A phenylalanine on one helix of the target, an SRPBCC domain-containing protein from Armatimonadota, lies at the middle of this binding site. To one side are loops bearing prolines and an arginine, and to another is a greasy helix near the N-terminus. The binder is an 80-residue minibinder with two helices. All structures and binding effects here are inferred by computation, and none has been observed in an experiment.

Target sequence: MKTILIKGALLVLANVGMSSDATTPIVASAVVSGPVAEVWKAYTTCEGLNSWMVAASAVDLRVGGYIRTSYTKGSDCTGPDVIENRILSFDPERMVSMQTVRTPERFPFKEAIKKTWVNIYFEPMGQTKTKVTCRMMGFDSTPDSVQLRKFFEQGNQLELDKLVEYFSKK

Starting binder sequence: SKKKFDKFWDDIEKIVAKYNKDIQKEKDKVIKKYAEKFKKGIELTEEEMEELRKIKRRLDKKFERDQRNAHKELFAPDDD

Co-folded model of the target and the binder:
């Protein structure tokens, strides 16, 4: 009885998902002023990623390949600040799916991120615009996963906003 | 830049540490404040539980806001 009552009150304050939204996928989307082929290249080529998102990158676009990124100029994408995503699947100019397999040393949610994956969808809107949707899955009710979800919920939309800005200036 | 990247992780580490510290502080307050009810097997009232939910929502909103601000700084245009 006593332990159950203490657990109930402490669960309210626990950093655990108390609502269905805490573990559901997160979704960010934007309409980009560019044809789908150009927007696809912006996400899937070294030159593309370096133009708007990161300082350095390396891309091996194949199932089981990788996208490596670094915010350090001149990086060969092998150092401790590298983010590596393994490509799980892709459909050219329509979808790429990836899972983070390497994080910077200081990343605080290393175990939780291993359970997640992201799908980026590219929907042509005529010949001049593309709707980009970033959908991230694999969150659970553990404290680290709940914090990780909040981390990417804030970051994913800001990333897409930067992509929109980049294409608005082209 | 490397400078912005290092600052971002400095900020994230502090934000996570602060949030976890504040959550633990509130848990400790709950244990202390309701110790007699817990010893006697008395349930907290709905009003008492809602107060805890308000505290959790406030801490969560601060965590989200602080992270959003750190991300905005990271994604701001480079000055170099």
């Amino acid at each position: 009885m006593k332990t159950i009552l203490i657990k109930g009150a402490l669960l309210v304050l626990a950093n655990v998902g108390m609502s269905s939204d805490a573990t559901t996928p997160i979704v960010a989307s934007a309409v980009v002023s560019g044809p789908v082929a150009e927007v696809w290249k912006a996400y899937t080529t070294c030159e593309g990623l370096n133009s708007w998102m990161v300082a350095a990158s390396a891309v091996d676009l194949r199932v089981g390949g990788y996208i490596r990124t670094s915010y350090t100029k001149g990086s060969d994408c092998t150092g401790p600040d590298v983010i590596e995503n393994r490509i799980l699947s892709f459909d050219p100019e329509r979808m790429v799916s990836m899972q983070t397999v390497r994080t910077p040393e200081r990343f605080p949610f290393k175990e939780a991120i291993k359970k997640t994956w992201v799908n980026i969808y590219f929907e042509p809107m005529g010949q001049t615009k593309t709707k980009v949707t970033c959908r991230m899955m694999g969150f659970d009710s553990t404290p680290d996963s709940v914090q990780l979800r909040k981390f990417f919920e804030q970051g994913n939309q800001l990333e897409l906003d930067k992509l929109v800005e980049y294409f608005s200036k082209k | 830049s490397k400078k912005k990247f290092d600052k971002f992780w400095d900020d994230i580490e502090k934000i996570v540490a602060k949030y976890n510290k504040d959550i633990q502080k509130e848990k400790d307050k709950v244990i202390k404040k309701y110790a007699e009810k817990f010893k006697k097997g008395i349930e907290l009232t709905e009003e008492e539980m809602e107060e805890l939910r308000k505290i959790k929502r406030r801490l969560d909103k601060k965590f989200e806001r602080d992270q959003r601000n750190a991300h905005k700084e990271l994604f701001a245009p480079d000055d170099d």

Each design is made from, and compared with, the parent sequence, meaning the best one so far.

Q: What does G41L do in the loop between the binder's helices?

A: The predicted effect is negative, and the mutation is dropped. G41 only grazes target L5, and the leucine variant cannot be placed reliably on the target. Glycine allows backbone angles that leucine resists, so the turn may be strained.

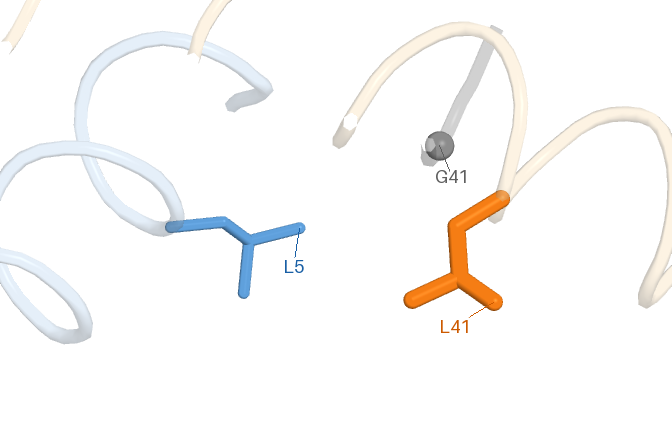
G41L near target L5, with the old side chain gray, the new one orange and target residues blue. Dashes in these pictures mark polar contacts in a single prediction; the discussion ignores those that don't recur across predictions.

Q: How does E43V in that loop fare alongside D60N in helix 2?

A: The pair comes out behind in the prediction and is not kept. In the parent sequence, E43 rests against target L5 and D60 brushes target K150. Asparagine removes a negative charge near that lysine, but with no dependable model of the complex, neither mutation can be singled out.

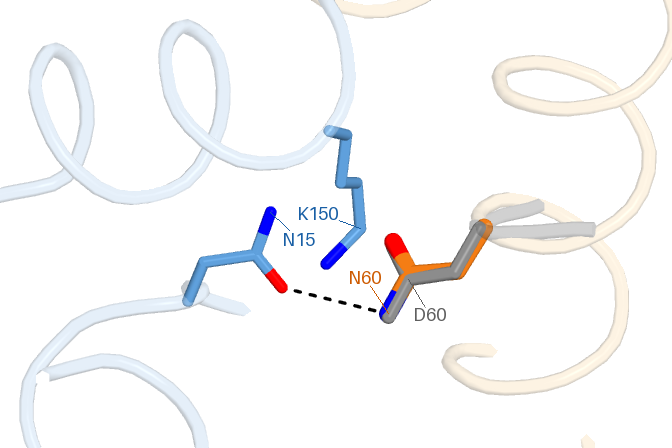
D60N with target N15 and K150.

Q: What follows from V16I in helix 1?

A: It is predicted to boost binding, and this design becomes the parent sequence. Valine touches target F109, while isoleucine, one carbon larger, also reaches target P108, a contact that binder I12 gives up. The extra carbon probably fits this nonpolar patch better. Elsewhere, binder D60 gains a salt bridge to target K150, and binder S1 a backbone hydrogen bond to target Y71.

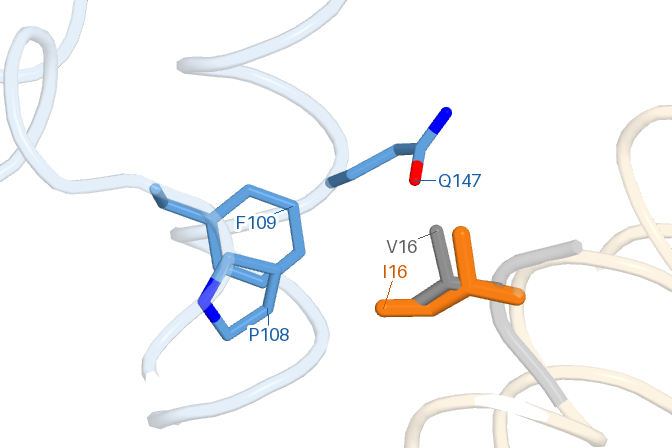
V16I with target P108, F109 and Q147.

Q: What about Y19R with K40L, both in helix 1?

A: They are predicted to diminish binding sharply and are discarded. Y19 lies against target N15 and Q147 and hydrogen-bonds to N15, whereas K40 has no lasting contact. No trustworthy pose emerges. A long, charged arginine may suit this neutral polar spot poorly, though K40L could contribute.

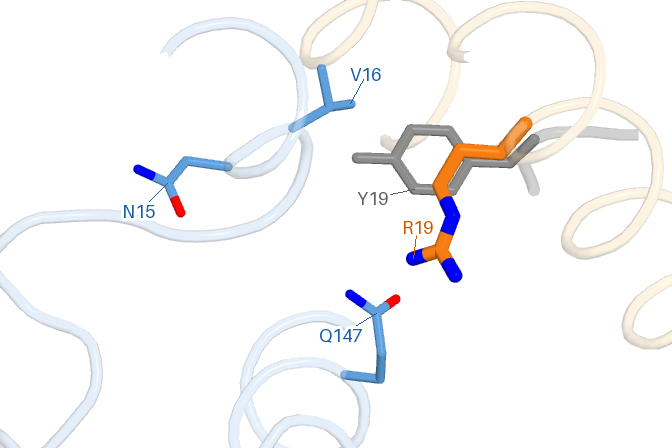
Y19R with target N15, V16 and Q147.

Q: How do S1N at the binder's N-terminus and E13D in helix 1 perform?

A: The predicted effect is strongly negative, so the parent sequence stands. S1 bonds to target Y71 through its backbone, and E13 forms a salt bridge with target R106. Aspartate keeps the charge but is shorter and less comfortable in a helix, a possible explanation that the uncertain structure cannot confirm.

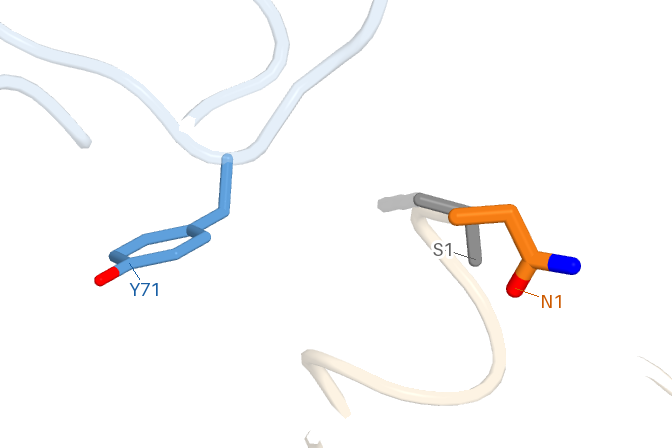
S1N with target Y71.

Q: What happens with F63T and L74A in helix 2?

A: This design falls far behind in the prediction and is set aside. The F63 ring lies along target Q147 and K150, while L74 just skims target Y71. Both replacements remove nonpolar surface, and the binder finds no convincing placement. Losing the ring is plausibly the greater cost.

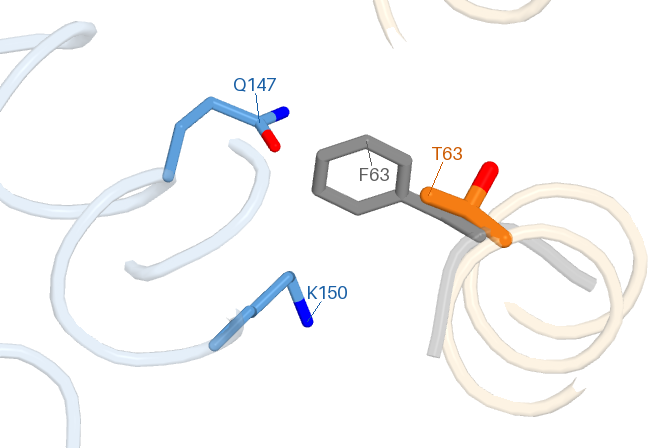
F63T with target Q147 and K150.

Q: What is the effect of Q67N in helix 2?

A: It is predicted to diminish binding, and glutamine stays. Both amides touch target F151, but binder K56 loses its hydrogen bond to the backbone of target A14. The contacts explain little, although a shorter polar side chain may cover the phenylalanine less well.

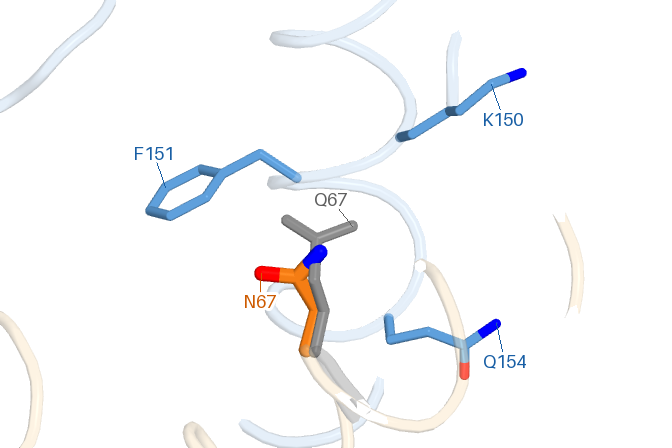
Q67N with target K150, F151 and Q154.

Q: Where do E26V in helix 1 and F63R in helix 2 leave the binder?

A: Far behind in the prediction, so neither is retained. E26 leans on target L13, and F63 on target Q147 and K150. The new complex is too uncertain to read, but arginine would bring a positive charge close to K150. Both designs lacking F63 fare badly, suggesting that the ring matters, though each carries a second mutation.

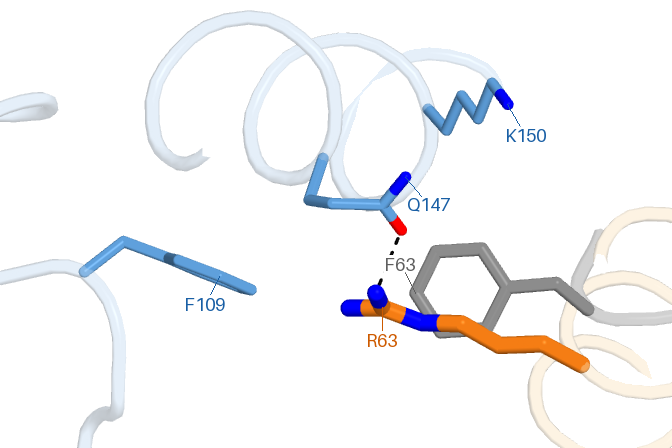
F63R with target F109, Q147 and K150.

Q: How do F8W in helix 1 and K56Y in helix 2 compare?

A: Their predicted effect is negative, and both are dropped. W8 still meets target F151. Y56 touches target G17, giving up the lysine's contact with target L13 and its bond to the A14 backbone. The binder shifts, gaining some contacts but parting its W9 from target F151 and its I16 from target P108. The bulkier rings may push it out of register.

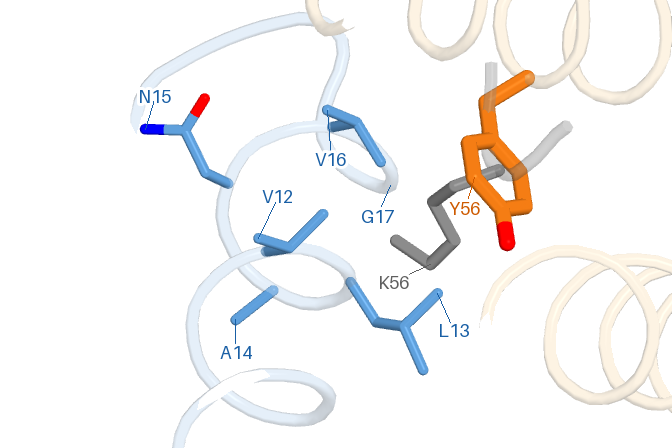
K56Y with target residues V12 through G17.

Q: What comes of L52A and Q67L in helix 2?

A: The design comes out far ahead in the prediction and becomes the parent sequence. Where Q67 touches only target F151, leucine also lies against target K150 and Q154, plausibly burying the ring and the neighboring side-chain stems. Position 52 trades target A9 and V12 for target V16. Binder F38 adds contacts with target G8, A9 and V12, perhaps using room freed by alanine, while binder Y19 lets go of target N15. The credit cannot be divided between the mutations.

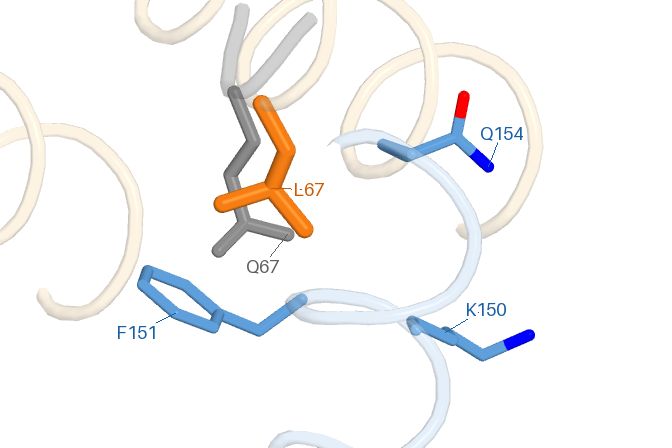
Q67L with target K150, F151 and Q154.

Q: What results from Y19N in helix 1 and L44V in the loop?

A: The predicted effect is neutral, so neither is adopted. N19 replaces the tyrosine's contact with target Q147 by a hydrogen bond to it. V44 loses leucine's contact with target V12 and only grazes target L11. Position 19 apparently needs no ring, provided these mutations are not offsetting each other.

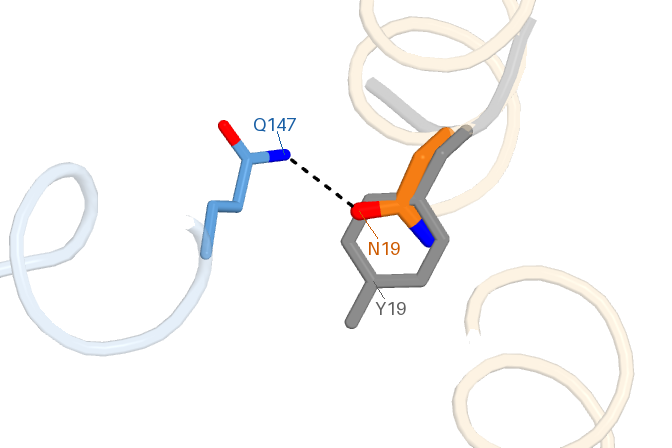
Y19N with target Q147.

Q: How about F38Y in helix 1 with K56R in helix 2?

A: They come out level in the prediction, and the parent sequence is unchanged. Y38 leaves target L5, G8, A9 and V12 for target T3 and I6. R56 exchanges target V16 for L13 and N15, hydrogen-bonding to N15 and the V12 backbone. These bonds may merely compensate for lost nonpolar contact.

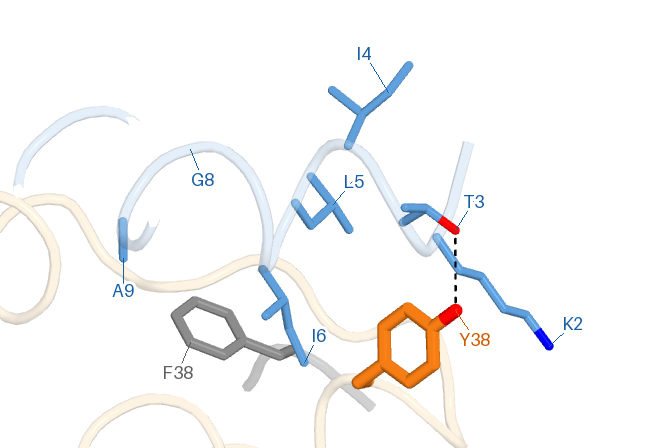
F38Y with target residues K2 through A9.

Q: What does F75L do near the end of helix 2?

A: Predicted binding is about the same, and phenylalanine stays. Leucine keeps the contacts with target L158 and K162 and adds a backbone hydrogen bond to K162, but loses target Y71 and E159. A smaller hydrophobic side chain seems sufficient at this edge.

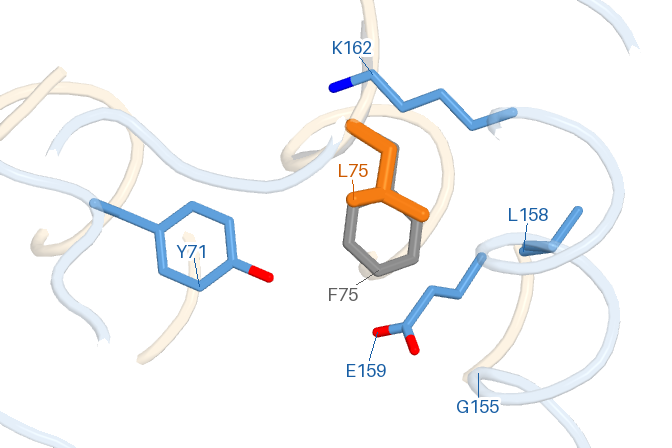
F75L with target Y71, L158, E159 and K162.

Q: What is the outcome of W9E in helix 1 with H71W in helix 2?

A: The predicted effect is positive, making this the parent sequence. W9 spreads over target P104, R106, F107, P108 and F151, whereas glutamate keeps only R106, now with a salt bridge. Binder W71 retains the histidine's contacts with target F151 and G155, adding Q154 and a hydrogen bond to the F151 backbone. Its broad ring probably suits the opening beside glycine. The pose also shifts, bringing binder K27 and I31 onto target L10, so the source of the gain is uncertain.

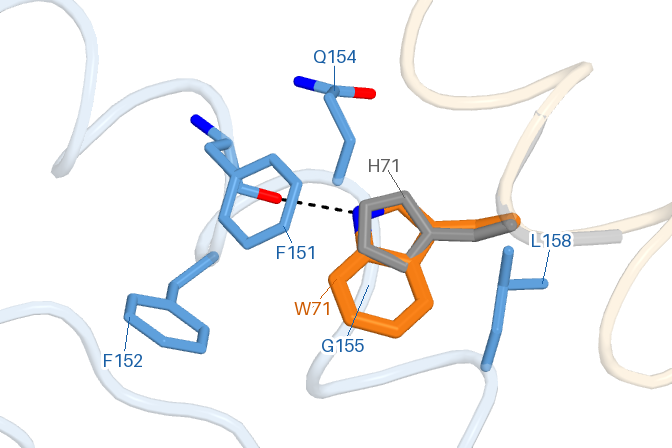
H71W with target F151, Q154, G155 and L158.

Q: How does L44Q fare in the loop?

A: It draws level in the prediction and is not kept. Leucine by now only brushes target A9. Glutamine rests on that residue and hydrogen-bonds to its backbone, but binder M49 loses its own contact with A9, so the changes may cancel.

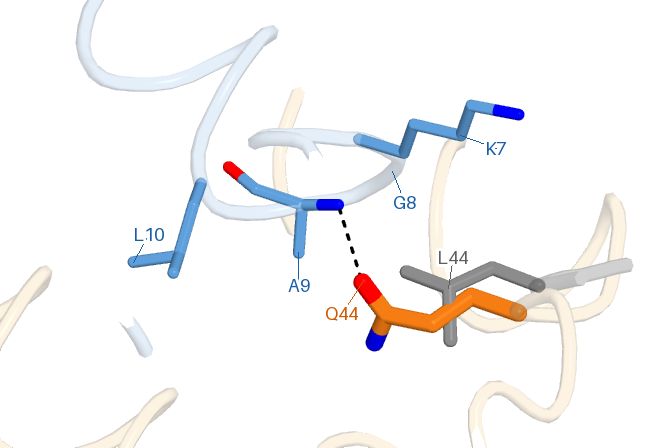
L44Q with target K7, G8, A9 and L10.

Q: What happens when E9W is combined with K27I in helix 1?

A: The predicted effect is negligible, so E9 and K27 remain. Tryptophan gives up the salt bridge to target R106 and regains its broad contact from target P104 to P108 and with F151. I27 keeps target L13 but loses L10. Position 9 seems to accept either chemistry, which hints that H71W drove the earlier gain, though K27I clouds the comparison.

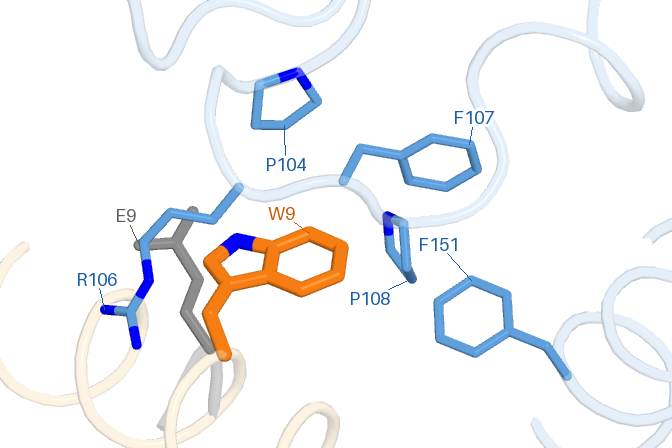
E9W with target P104, R106, F107, P108 and F151.

Q: What do F5L in helix 1 and E64H in helix 2 bring?

A: They are predicted to diminish binding greatly and are discarded. F5 sits against target Y71 and P104. E64 touches target Q154 and forms a salt bridge with target K150, despite the like charge of target E153 nearby. No reliable pose is found, and losing either the ring or the salt bridge could be responsible.

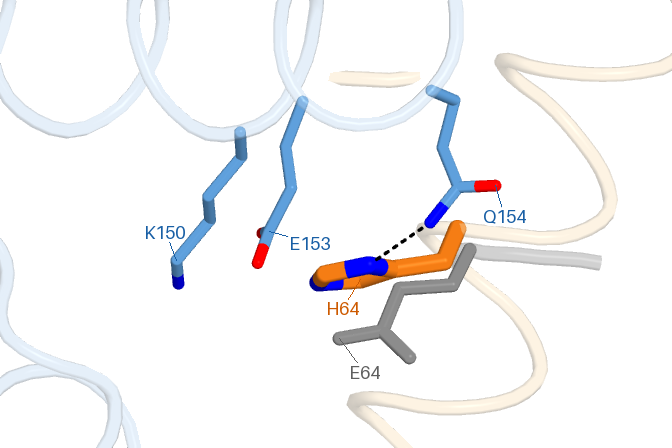
E64H with target K150, E153 and Q154.

The best design overall carries W9E, V16I, L52A, Q67L and H71W. It comes out far ahead of the starting sequence in the prediction, with a confidently modelled interface.

Final binder sequence: SKKKFDKFEDDIEKIIAKYNKDIQKEKDKVIKKYAEKFKKGIELTEEEMEEARKIKRRLDKKFERDLRNAWKELFAPDDD

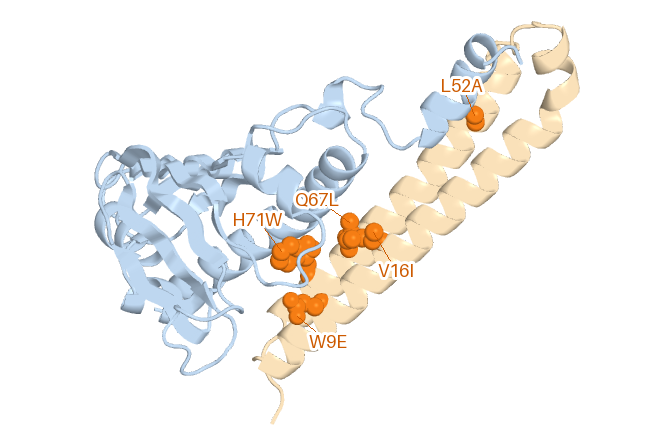
The final complex, with the target pale blue, the binder pale orange and side chains that differ from the start as orange spheres.

The predictions favor a binder that surrounds target F151 with nonpolar side chains, here F8, I12, L67 and W71, and sets isoleucine at position 16 against target P108 and F109. They favor keeping aromatic rings at binder positions 5 and 63, and acids facing the target's positive charges: E13, supported by D10, for R106, and D60 and E64 for K150. Much of this evidence comes from paired mutations. Along the target's N-terminal helix, binder I23, V30, F38 and a small A52 supply nonpolar contact, and added hydrogen bonds bring no clear predicted gain. Binder positions 9, 44 and 75 appear tolerant.

The predictions disfavor leucine in place of binder G41 and asparagine at position 67. With less certainty, they also count against arginine at binder positions 19 or 63, a shorter acid at 13, and bulkier rings at 8 and 56 together.